# Fitting a minibinder to a SnoaL-like domain

A surface that mixes oily, polar and charged groups poses a chemical problem. A binder gains by covering nonpolar side chains, but each polar group it buries loses water and needs another partner. The target here, a SnoaL-like domain-containing protein from Pseudomonadota, presents such a surface to a 63-residue minibinder. Every structure and binding outcome below comes from computation, not experiment.

Target sequence: MNDLERLSAERACEKIVKQFAIFNDLGELEKLANLFVEDGSFARPLDPENPTVGRSEILAMLEARAPRLSRHIMTNIVIDVEGPDEARGISYVSFLSTTDVEAARPVAAEAQLFVGEYHDRFVRMPEGWRLKSRKGSMTLILNS

Starting binder: MTAKERKRALLVLLMKLILEDNNYEASDEEVEKIYDKEIKKAPVIDIFDLRIQVREFIKKARQ

Predicted complex (target, then binder):
């Protein structure tokens, strides 16, 4: 695998990490689910050992959530390309939110700042790179 | 600790923080009882579900 192919794979996988956060925060849930392969899995940070399996099942789970205003801020994104069609990722996420979805912005966030991690597997599909799995966890909670 | 026990511990911790944010005094033992009686009954998908359930509990408790 040459350097250009490796850099391209790293860029594509890092974009997915960022897109996940953007689509989640903006409520683009079909676009979020489509970041996964059909049999992909997602374990939420609140429940890291109980993944939702399947793109359709992930979409249904996301649609069942309560209304929210949130921002997921991704940092420390490291992609390890393992082959032409496989990669792994680790990233840190900082998460602020409010249930006051109708308030004029800027709005006060809820008291908890969550800091967690995502551990990702990526596969290259004919249509591009996709998540095979994403496992979240909570590392720190700052209660202001 | 099992996966089920770790999830419960996290939800109880988060519930305690939400209770404190809403000025609801509860000992660690009281928080455990509230979780078992009121919160455990409904699915919790994320923190927003928990906030809703805890706030509904507080509303009922204050009448």
């Amino acid at each position: 695998m040459n350097d250009l192919e490796r850099l391209s794979a790293e860029r594509a996988c890092e974009k997915i990490v960022k897109q996940f956060a953007i689509f989640n925060d903006l409520g683009e849930l079909e676009k979020l689910a489509n970041l996964f392969v059909e049999d992909g899995s997602f374990a939420r940070p609140l429940d890291p050992e109980n993944p939702t399996v399947g793109r359709s099942e992930i979409l249904a789970m996301l649609e069942a959530r309560a209304p929210r205003l949130s921002r997921h801020i991704m940092t420390n994104i490291v992609i390890d390309v393992e082959g032409p069609d496989e990669a792994r990722g680790i990233s840190y996420v900082s998460f602020l939110s409010t249930t006051d979805v109708e308030a004029a912005r800027p709005v006060a966030a809820e008291a908890q700042l969550f800091v967690g991690e995502y551990h990702d597997r990526f596969v290259r599909m004919p249509e591009g790179w996709r998540l095979k799995s994403r496992k979240g966890s909570m590392t720190l909670i700052l209660n202001s | 600790m099992t996966a089920k026990e770790r999830k419960r511990a996290l939800l109880v911790l988060l519930m305690k923080l939400i209770l404190e944010d809403n000025n609801y005094e509860a000992s660690d033992e009281e928080v455990e009882k509230i979780y078992d009686k009121e919160i455990k009954k409904a699915p919790v998908i994320d923190i927003f579900d928990l906030r809703i359930q805890v706030r509904e509990f507080i509303k009922k408790a204050r009448q």

Each variant is made from, and compared with, the working design, meaning the best so far. Target residues are labelled as such; all others belong to the binder.

## Leu17Tyr

Problem: Leu17, in helix 1, rests against target Asn143. Say what Leu17Tyr does to predicted affinity.

Solution: It leaves it about unchanged, so leucine stays. Tyrosine also reaches target Gln112 and Ile141, but Asp21 loses its hydrogen bond to target Asn143. Gains and losses may cancel.

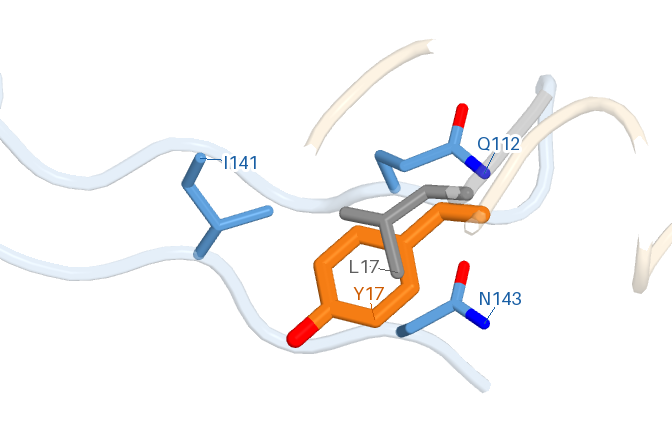
Leu17Tyr, with the old side chain gray, the new one orange, and target Gln112, Ile141 and Asn143 blue. Dashes in these pictures mark polar contacts in a single prediction; the text goes by what most predictions agree on, which may be fewer bonds.

## Val44Phe + Asp46Trp + Ile52Leu

Problem: In a loop, Val44 grazes target Arg44 and Leu46, and Asp46 forms a salt bridge with target Arg68. Ile52, in helix 3, brushes target Ala66. Is this variant weaker or stronger?

Solution: Far weaker, by prediction, and it is dropped. No reliable bound arrangement emerges. Added bulk or the lost charge could be responsible, but the replacements cannot be judged separately.

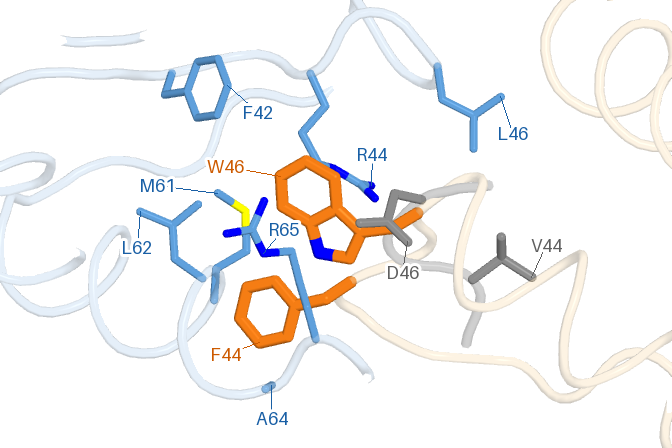
Asp46Trp and Val44Phe near target Arg44, Leu46, Met61 and Arg65.

## Ala3Asn + Lys7Met + Arg51Val

Problem: In helix 1, Ala3 touches target Glu49, while Lys7 pairs with target Asp47 near the like-charged target Arg44. Arg51, in helix 3, hydrogen-bonds to target Ser97 and Gln112 and lies against target Glu110. Does this variant retain, exceed or fall short of the working design's binding?

Solution: It is predicted to fall far short, with no dependable placement, and is discarded. Losing polar contacts from both helices is a plausible cause.

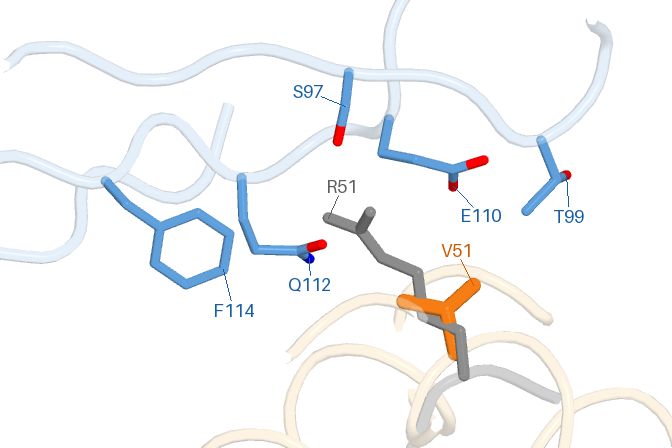
Arg51Val near target Ser97, Glu110 and Gln112.

## Phe48Asp

Problem: Phe48, in helix 3, sits against target Arg68, Phe95, Ser97, Thr98 and Thr99. Tag Phe48Asp as better, worse or tied.

Solution: Far better in predicted binding, and it becomes the working design. Aspartate still touches target Arg68 and Thr99 and adds a hydrogen bond to target Ser97. Val44 and Asp49 gain hydrogen bonds to target Arg44 and Ala66, respectively. This largely polar patch seems to suit a short carboxylate, despite the like charge of target Glu110 nearby.

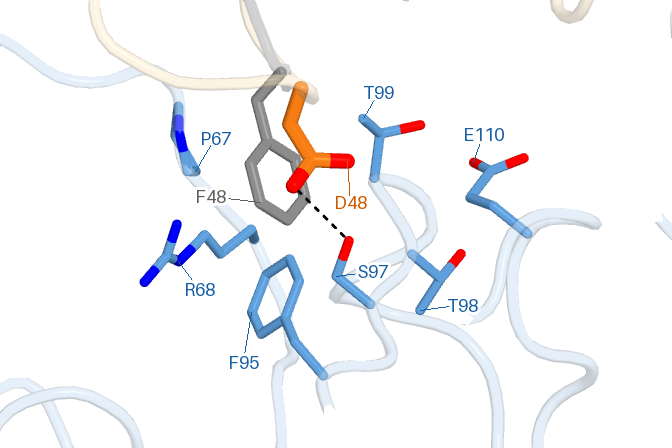
Phe48Asp among target Arg68, Phe95, Ser97, Thr99 and Glu110.

## Ala3Ile + Leu14Phe + Asp46Tyr

Problem: Along helix 1, Ala3 meets target Glu49 and Leu14 meets target Phe114. Asp46 touches target Arg65 and pairs with target Arg68. What happens to binding if all three grow?

Solution: Predicted binding gets much weaker, the complex is uncertain, and the variant is dropped. Crowding or a missing salt bridge might explain this, though neither is isolated.

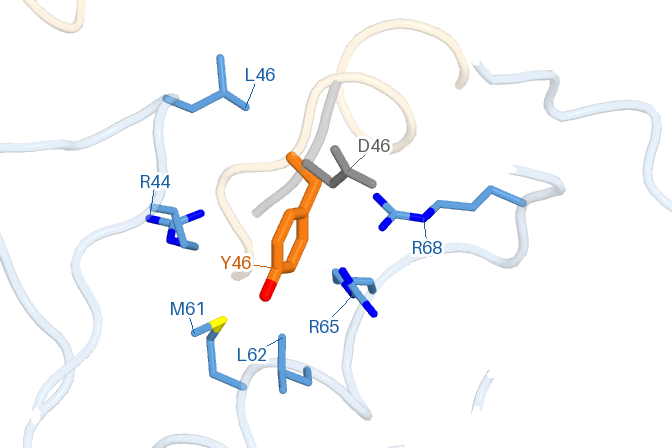
Asp46Tyr, overlaid on the earlier design's pose, near target Arg44, Arg65 and Arg68.

## Arg51Met

Problem: Arg51 hydrogen-bonds to target Ser97 and Gln112, both in strands. How does Arg51Met look for binding?

Solution: Poor; computed binding deteriorates sharply, and arginine stays. The binder finds no convincing position. Methionine is long and flexible but cannot donate those hydrogen bonds, which probably matters.

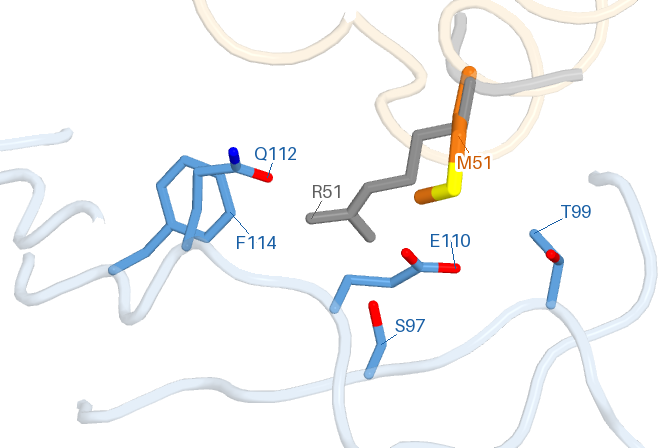
Arg51Met, overlaid on the earlier design's pose, near target Ser97, Glu110 and Gln112.

## Ile18Asn

Problem: Ile18, in helix 1, has no consistent contact with the target. Say what Ile18Asn does to predicted affinity.

Solution: It lowers it greatly, leaving no trustworthy complex, so isoleucine stays. Interface contacts do not explain this. Isoleucine may support the binder's own fold, whereas asparagine is polar and a poor helix former.

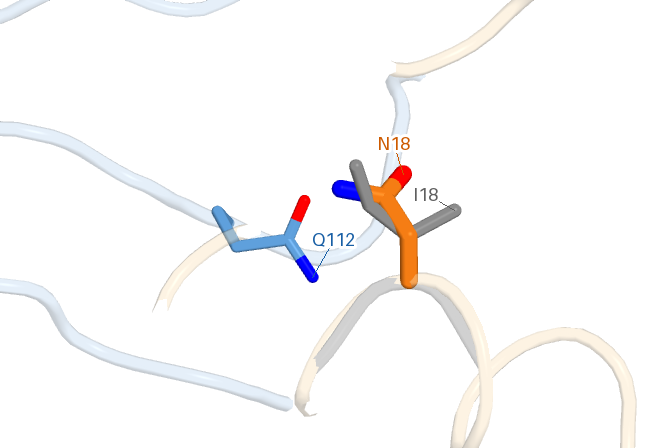
Ile18Asn, overlaid on the earlier design's pose, with target Gln112.

## Ala3Leu

Problem: Ala3, near the start of helix 1, lies against target Glu49. Is the binder weaker or stronger with Ala3Leu?

Solution: Much weaker in the prediction, with no reliable placement, so alanine stays. A larger side chain may not fit beside this target loop. That could also have contributed in the variants containing Ala3Asn and Ala3Ile.

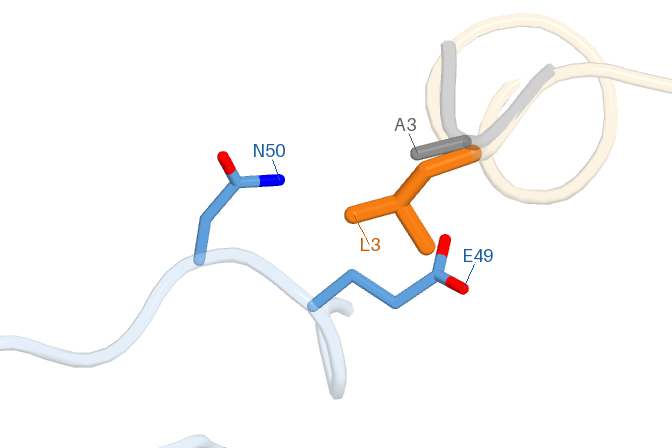
Ala3Leu, overlaid on the earlier design's pose, beside target Glu49 and Asn50.

## Lys7Tyr + Leu10Arg + Leu17Met

Problem: All three sit in helix 1. Lys7 pairs with target Asp47 near target Arg44, Leu10 touches target Leu46 and Met138, and Leu17 meets target Gln112 and Asn143. Does this variant retain, exceed or fall short of the working design's binding?

Solution: It is predicted to exceed it, and all three replacements carry forward. Tyr7 lies against target Leu46 and Asp47. Arg10 hydrogen-bonds to the backbone of target Leu46 and touches target Pro48, while Met17 additionally reaches target Ile141. These contacts, with less repulsion from target Arg44, may outweigh the lost salt bridge, but no single replacement can be credited.

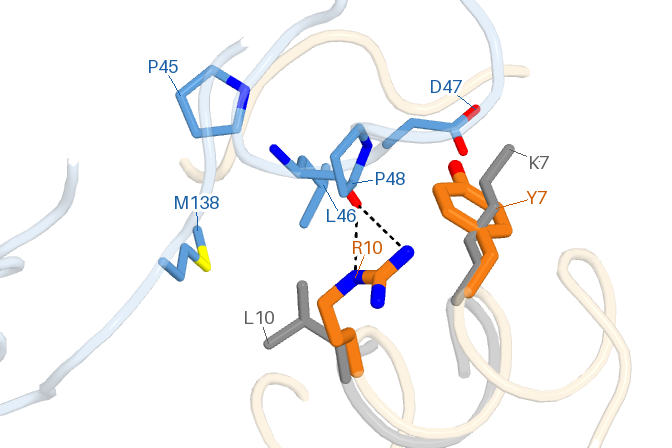
Leu10Arg and Lys7Tyr beside target Leu46, Asp47, Pro48 and Met138.

## Ile52Val

Problem: Ile52 now rests against target Thr99. Tag Ile52Val as better, worse or tied.

Solution: Tied in predicted binding, so isoleucine stays. The shorter valine only skims target Ala66 and Thr99, suggesting that close packing here contributes little.

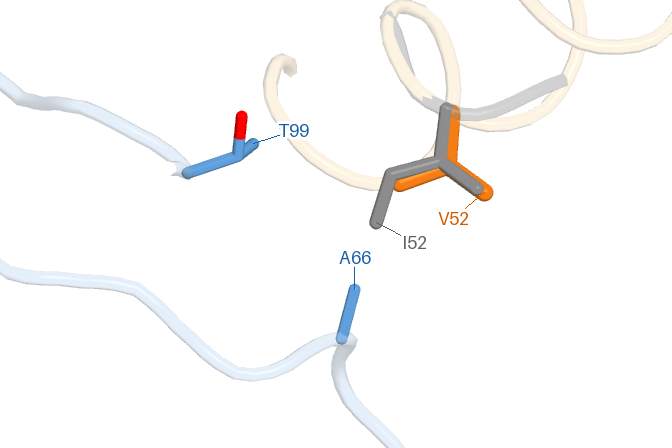
Ile52Val with target Ala66 and Thr99.

## Arg51Thr

Problem: Arg51 still links target Ser97 and Gln112 and touches target Glu110. What happens to binding with Arg51Thr?

Solution: Modelled binding gets weaker, and arginine stays. Threonine merely grazes target Glu110 and seems too short to make the hydrogen bonds. A new contact between Ile47 and target Phe95 apparently cannot compensate.

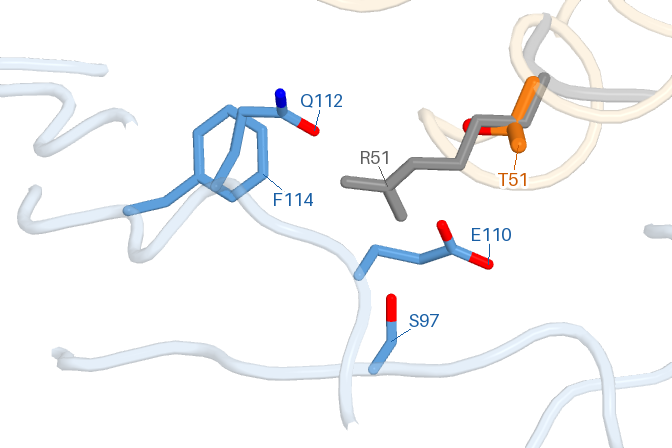
Arg51Thr near target Ser97, Glu110, Gln112 and Phe114.

## Asp48Glu

Problem: Asp48 touches target Arg68 and Thr99, hydrogen-bonds to target Ser97 and sits near target Glu110. How does Asp48Glu look for binding?

Solution: Poor; predicted binding deteriorates greatly, and aspartate stays. Glutamate keeps the packing and hydrogen bond and even escapes the nearby like charge, although Ile52 loses contact with target Thr99. The contacts hardly explain so large a loss; the extra methylene may strain the fit.

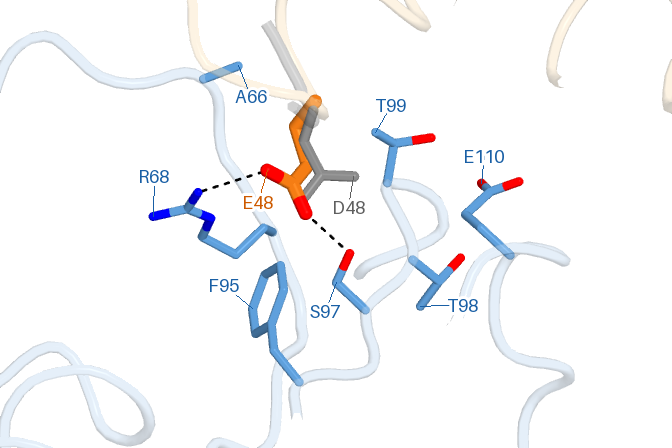
Asp48Glu among target Arg68, Ser97, Thr99 and Glu110.

## Asp48Phe

Problem: This replacement swaps Asp48, the hydrogen-bond partner of target Ser97, for the starting residue. Say what Asp48Phe does to predicted affinity.

Solution: It lowers it steeply, so aspartate stays. The ring regains contact with target Phe95 and Thr98 but gives up the hydrogen bond. Even with helix 1 altered, a compact polar fit appears to matter more here than broad contact.

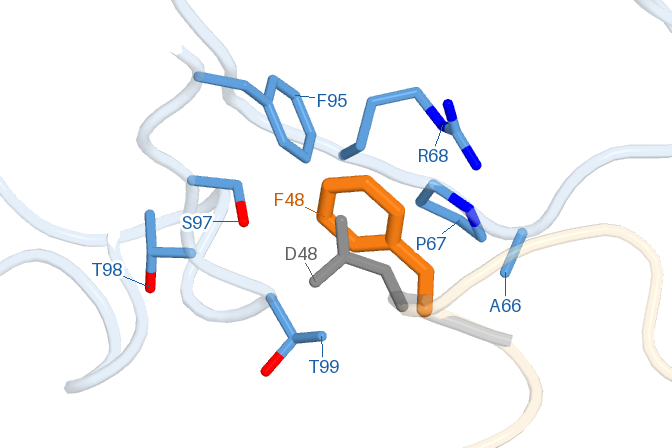
Asp48Phe among target Arg68, Phe95, Ser97, Thr98 and Thr99.

## Arg51Gln

Problem: Arg51 offers its charged tip to target Ser97 and Gln112, beside target Glu110. Is the binder weaker or stronger with Arg51Gln?

Solution: Far weaker, as computed, and arginine stays. No bound arrangement can be trusted. Glutamine can donate hydrogen bonds but is shorter and neutral, so polarity alone seems insufficient.

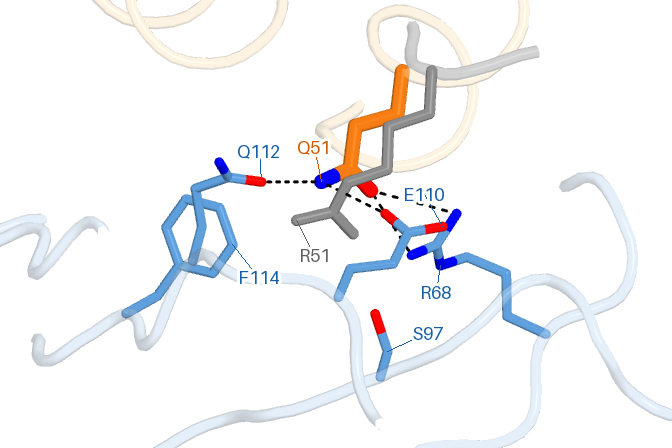
Arg51Gln near target Arg68, Ser97, Glu110 and Gln112.

## Tyr7Arg + Asp46Gly + Ile52Leu

Problem: Tyr7 covers target Leu46 and Asp47, Asp46 now forms salt bridges with target Arg65 and Arg68, and Ile52 touches target Thr99. Does this variant retain, exceed or fall short of the working design's binding?

Solution: It is expected to fall far short and is dropped. Arg7 pairs with target Asp47 but approaches the like-charged target Arg44. Gly46 forfeits the salt bridges, Leu52 still touches target Thr99, and Arg10 gains a salt bridge to target Glu49. Lost charge pairing, repulsion and a looser loop are all possible causes.

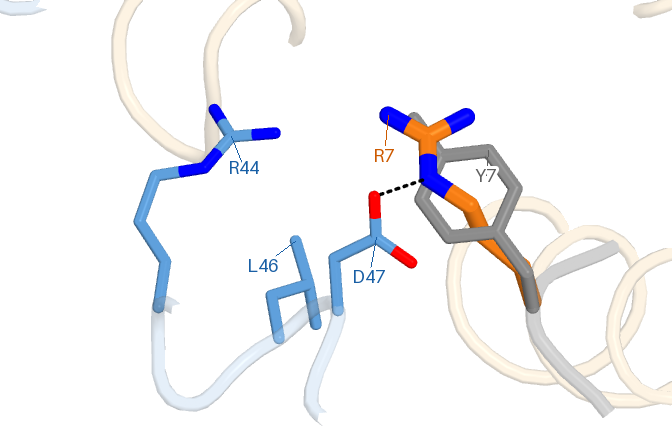
Tyr7Arg beside target Arg44, Leu46 and Asp47.

## Lys41Asn

Problem: Lys41 sits in a loop without any lasting target contact. Tag Lys41Asn as better, worse or tied.

Solution: Better in predicted binding, and it becomes the working design. Asn41 makes no lasting contact either. Elsewhere, Leu14, Ile45 and Ile47 gain packing against target Met138, Arg44 and Phe95, respectively, while Val44 loses its backbone hydrogen bond. The benefit is presumably indirect, perhaps through the loop's shape.

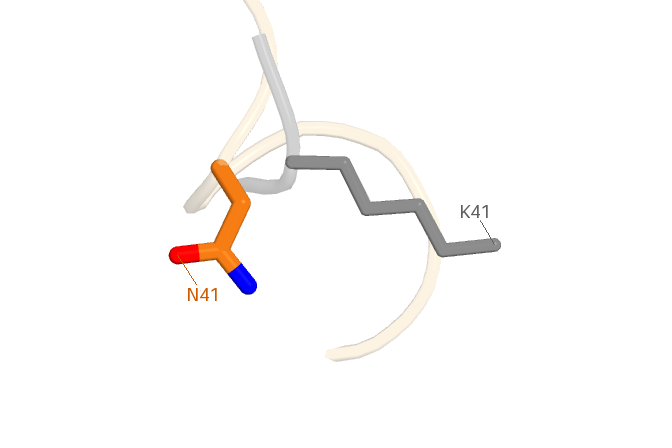
Lys41Asn, with no target residue close enough to be drawn.

## Ile45Tyr

Problem: Ile45, in the loop, hydrogen-bonds through its backbone to target Arg44 and nestles against target Arg44, Met61, Ala64 and Arg65. What happens to binding with Ile45Tyr?

Solution: Very little; predicted binding is roughly unchanged, and isoleucine stays. Tyrosine keeps everything except the packing against target Arg44. The backbone bond needs no particular side chain, which may help explain the tolerance.

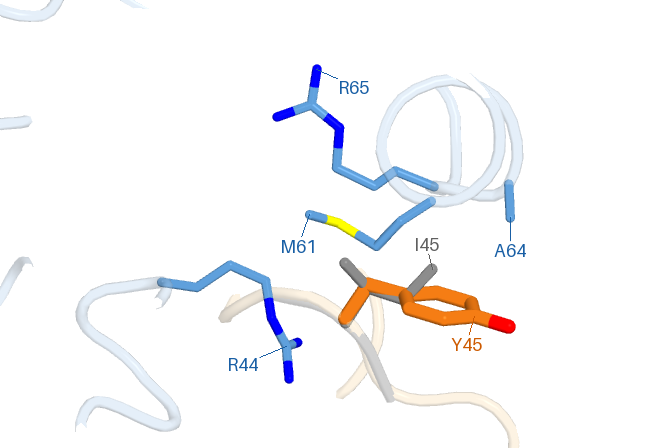
Ile45Tyr beside target Arg44, Met61, Ala64 and Arg65.

## Arg51Lys

Problem: Arg51 lies along target Glu110 and hydrogen-bonds to target Ser97 and Gln112. How does Arg51Lys look for binding?

Solution: Poor; modelled binding deteriorates sharply, and arginine stays. Lysine forms a salt bridge with target Glu110 but loses the hydrogen bonds, and Arg10 and Leu14 lose some packing. Positive charge apparently cannot substitute for the reach and geometry of arginine's guanidinium group.

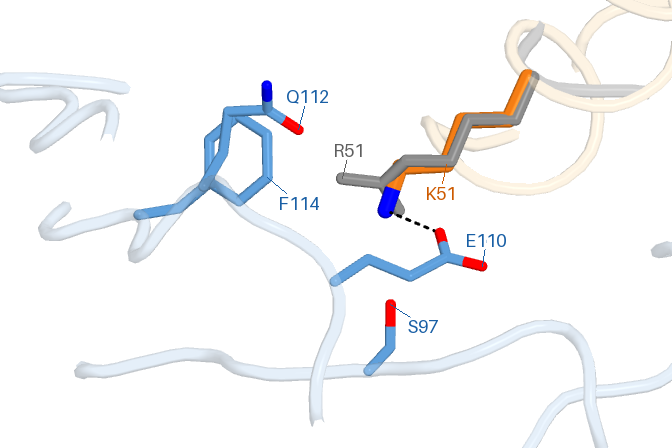
Arg51Lys near target Ser97, Glu110, Gln112 and Phe114.

## Lys7Tyr + Leu10Arg + Leu17Met + Lys41Asn + Phe48Asp

The best design overall carries these five replacements and is predicted to bind far better than the starting binder, with a confidently modelled interface.

Final binder: MTAKERYRARLVLLMKMILEDNNYEASDEEVEKIYDKEIKNAPVIDIDDLRIQVREFIKKARQ

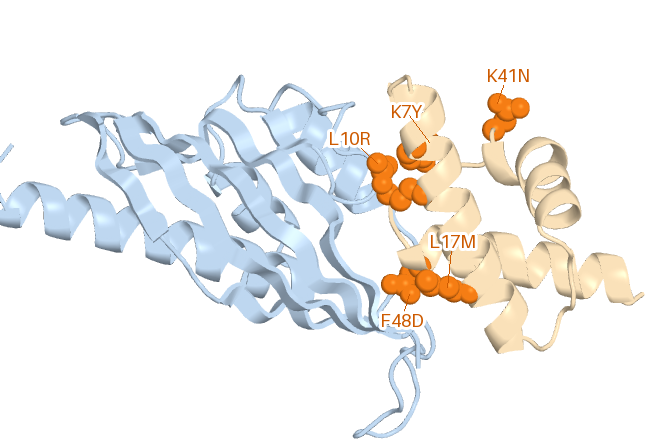
The whole final complex, with the target pale blue, the binder pale orange and side chains that differ from the start as orange spheres.

## What this target wants from a binder

The predictions favor a precise polar fit from helix 3. Position 48 does best with aspartate beside target Ser97 and Arg68; glutamate and phenylalanine fare far worse. Position 51 calls for arginine, linking target Ser97 and Gln112, and no alternative tried matches it.

Around this pair, the favored design sets nonpolar Leu11, Leu14 and Ile47 against target Leu46, Phe95, Phe114 and Met138. Tyr7, Arg10 and Met17 are supported as a group. Asp46, facing target Arg65 and Arg68, looks worth keeping, although it is never replaced alone.

There is some latitude: tyrosine at 17 or 45 and valine at 52 each leave predicted binding about level. The predictions discourage bulk at position 3 and asparagine in place of Ile18, yet favor asparagine at 41, so even positions that do not touch the target deserve attention.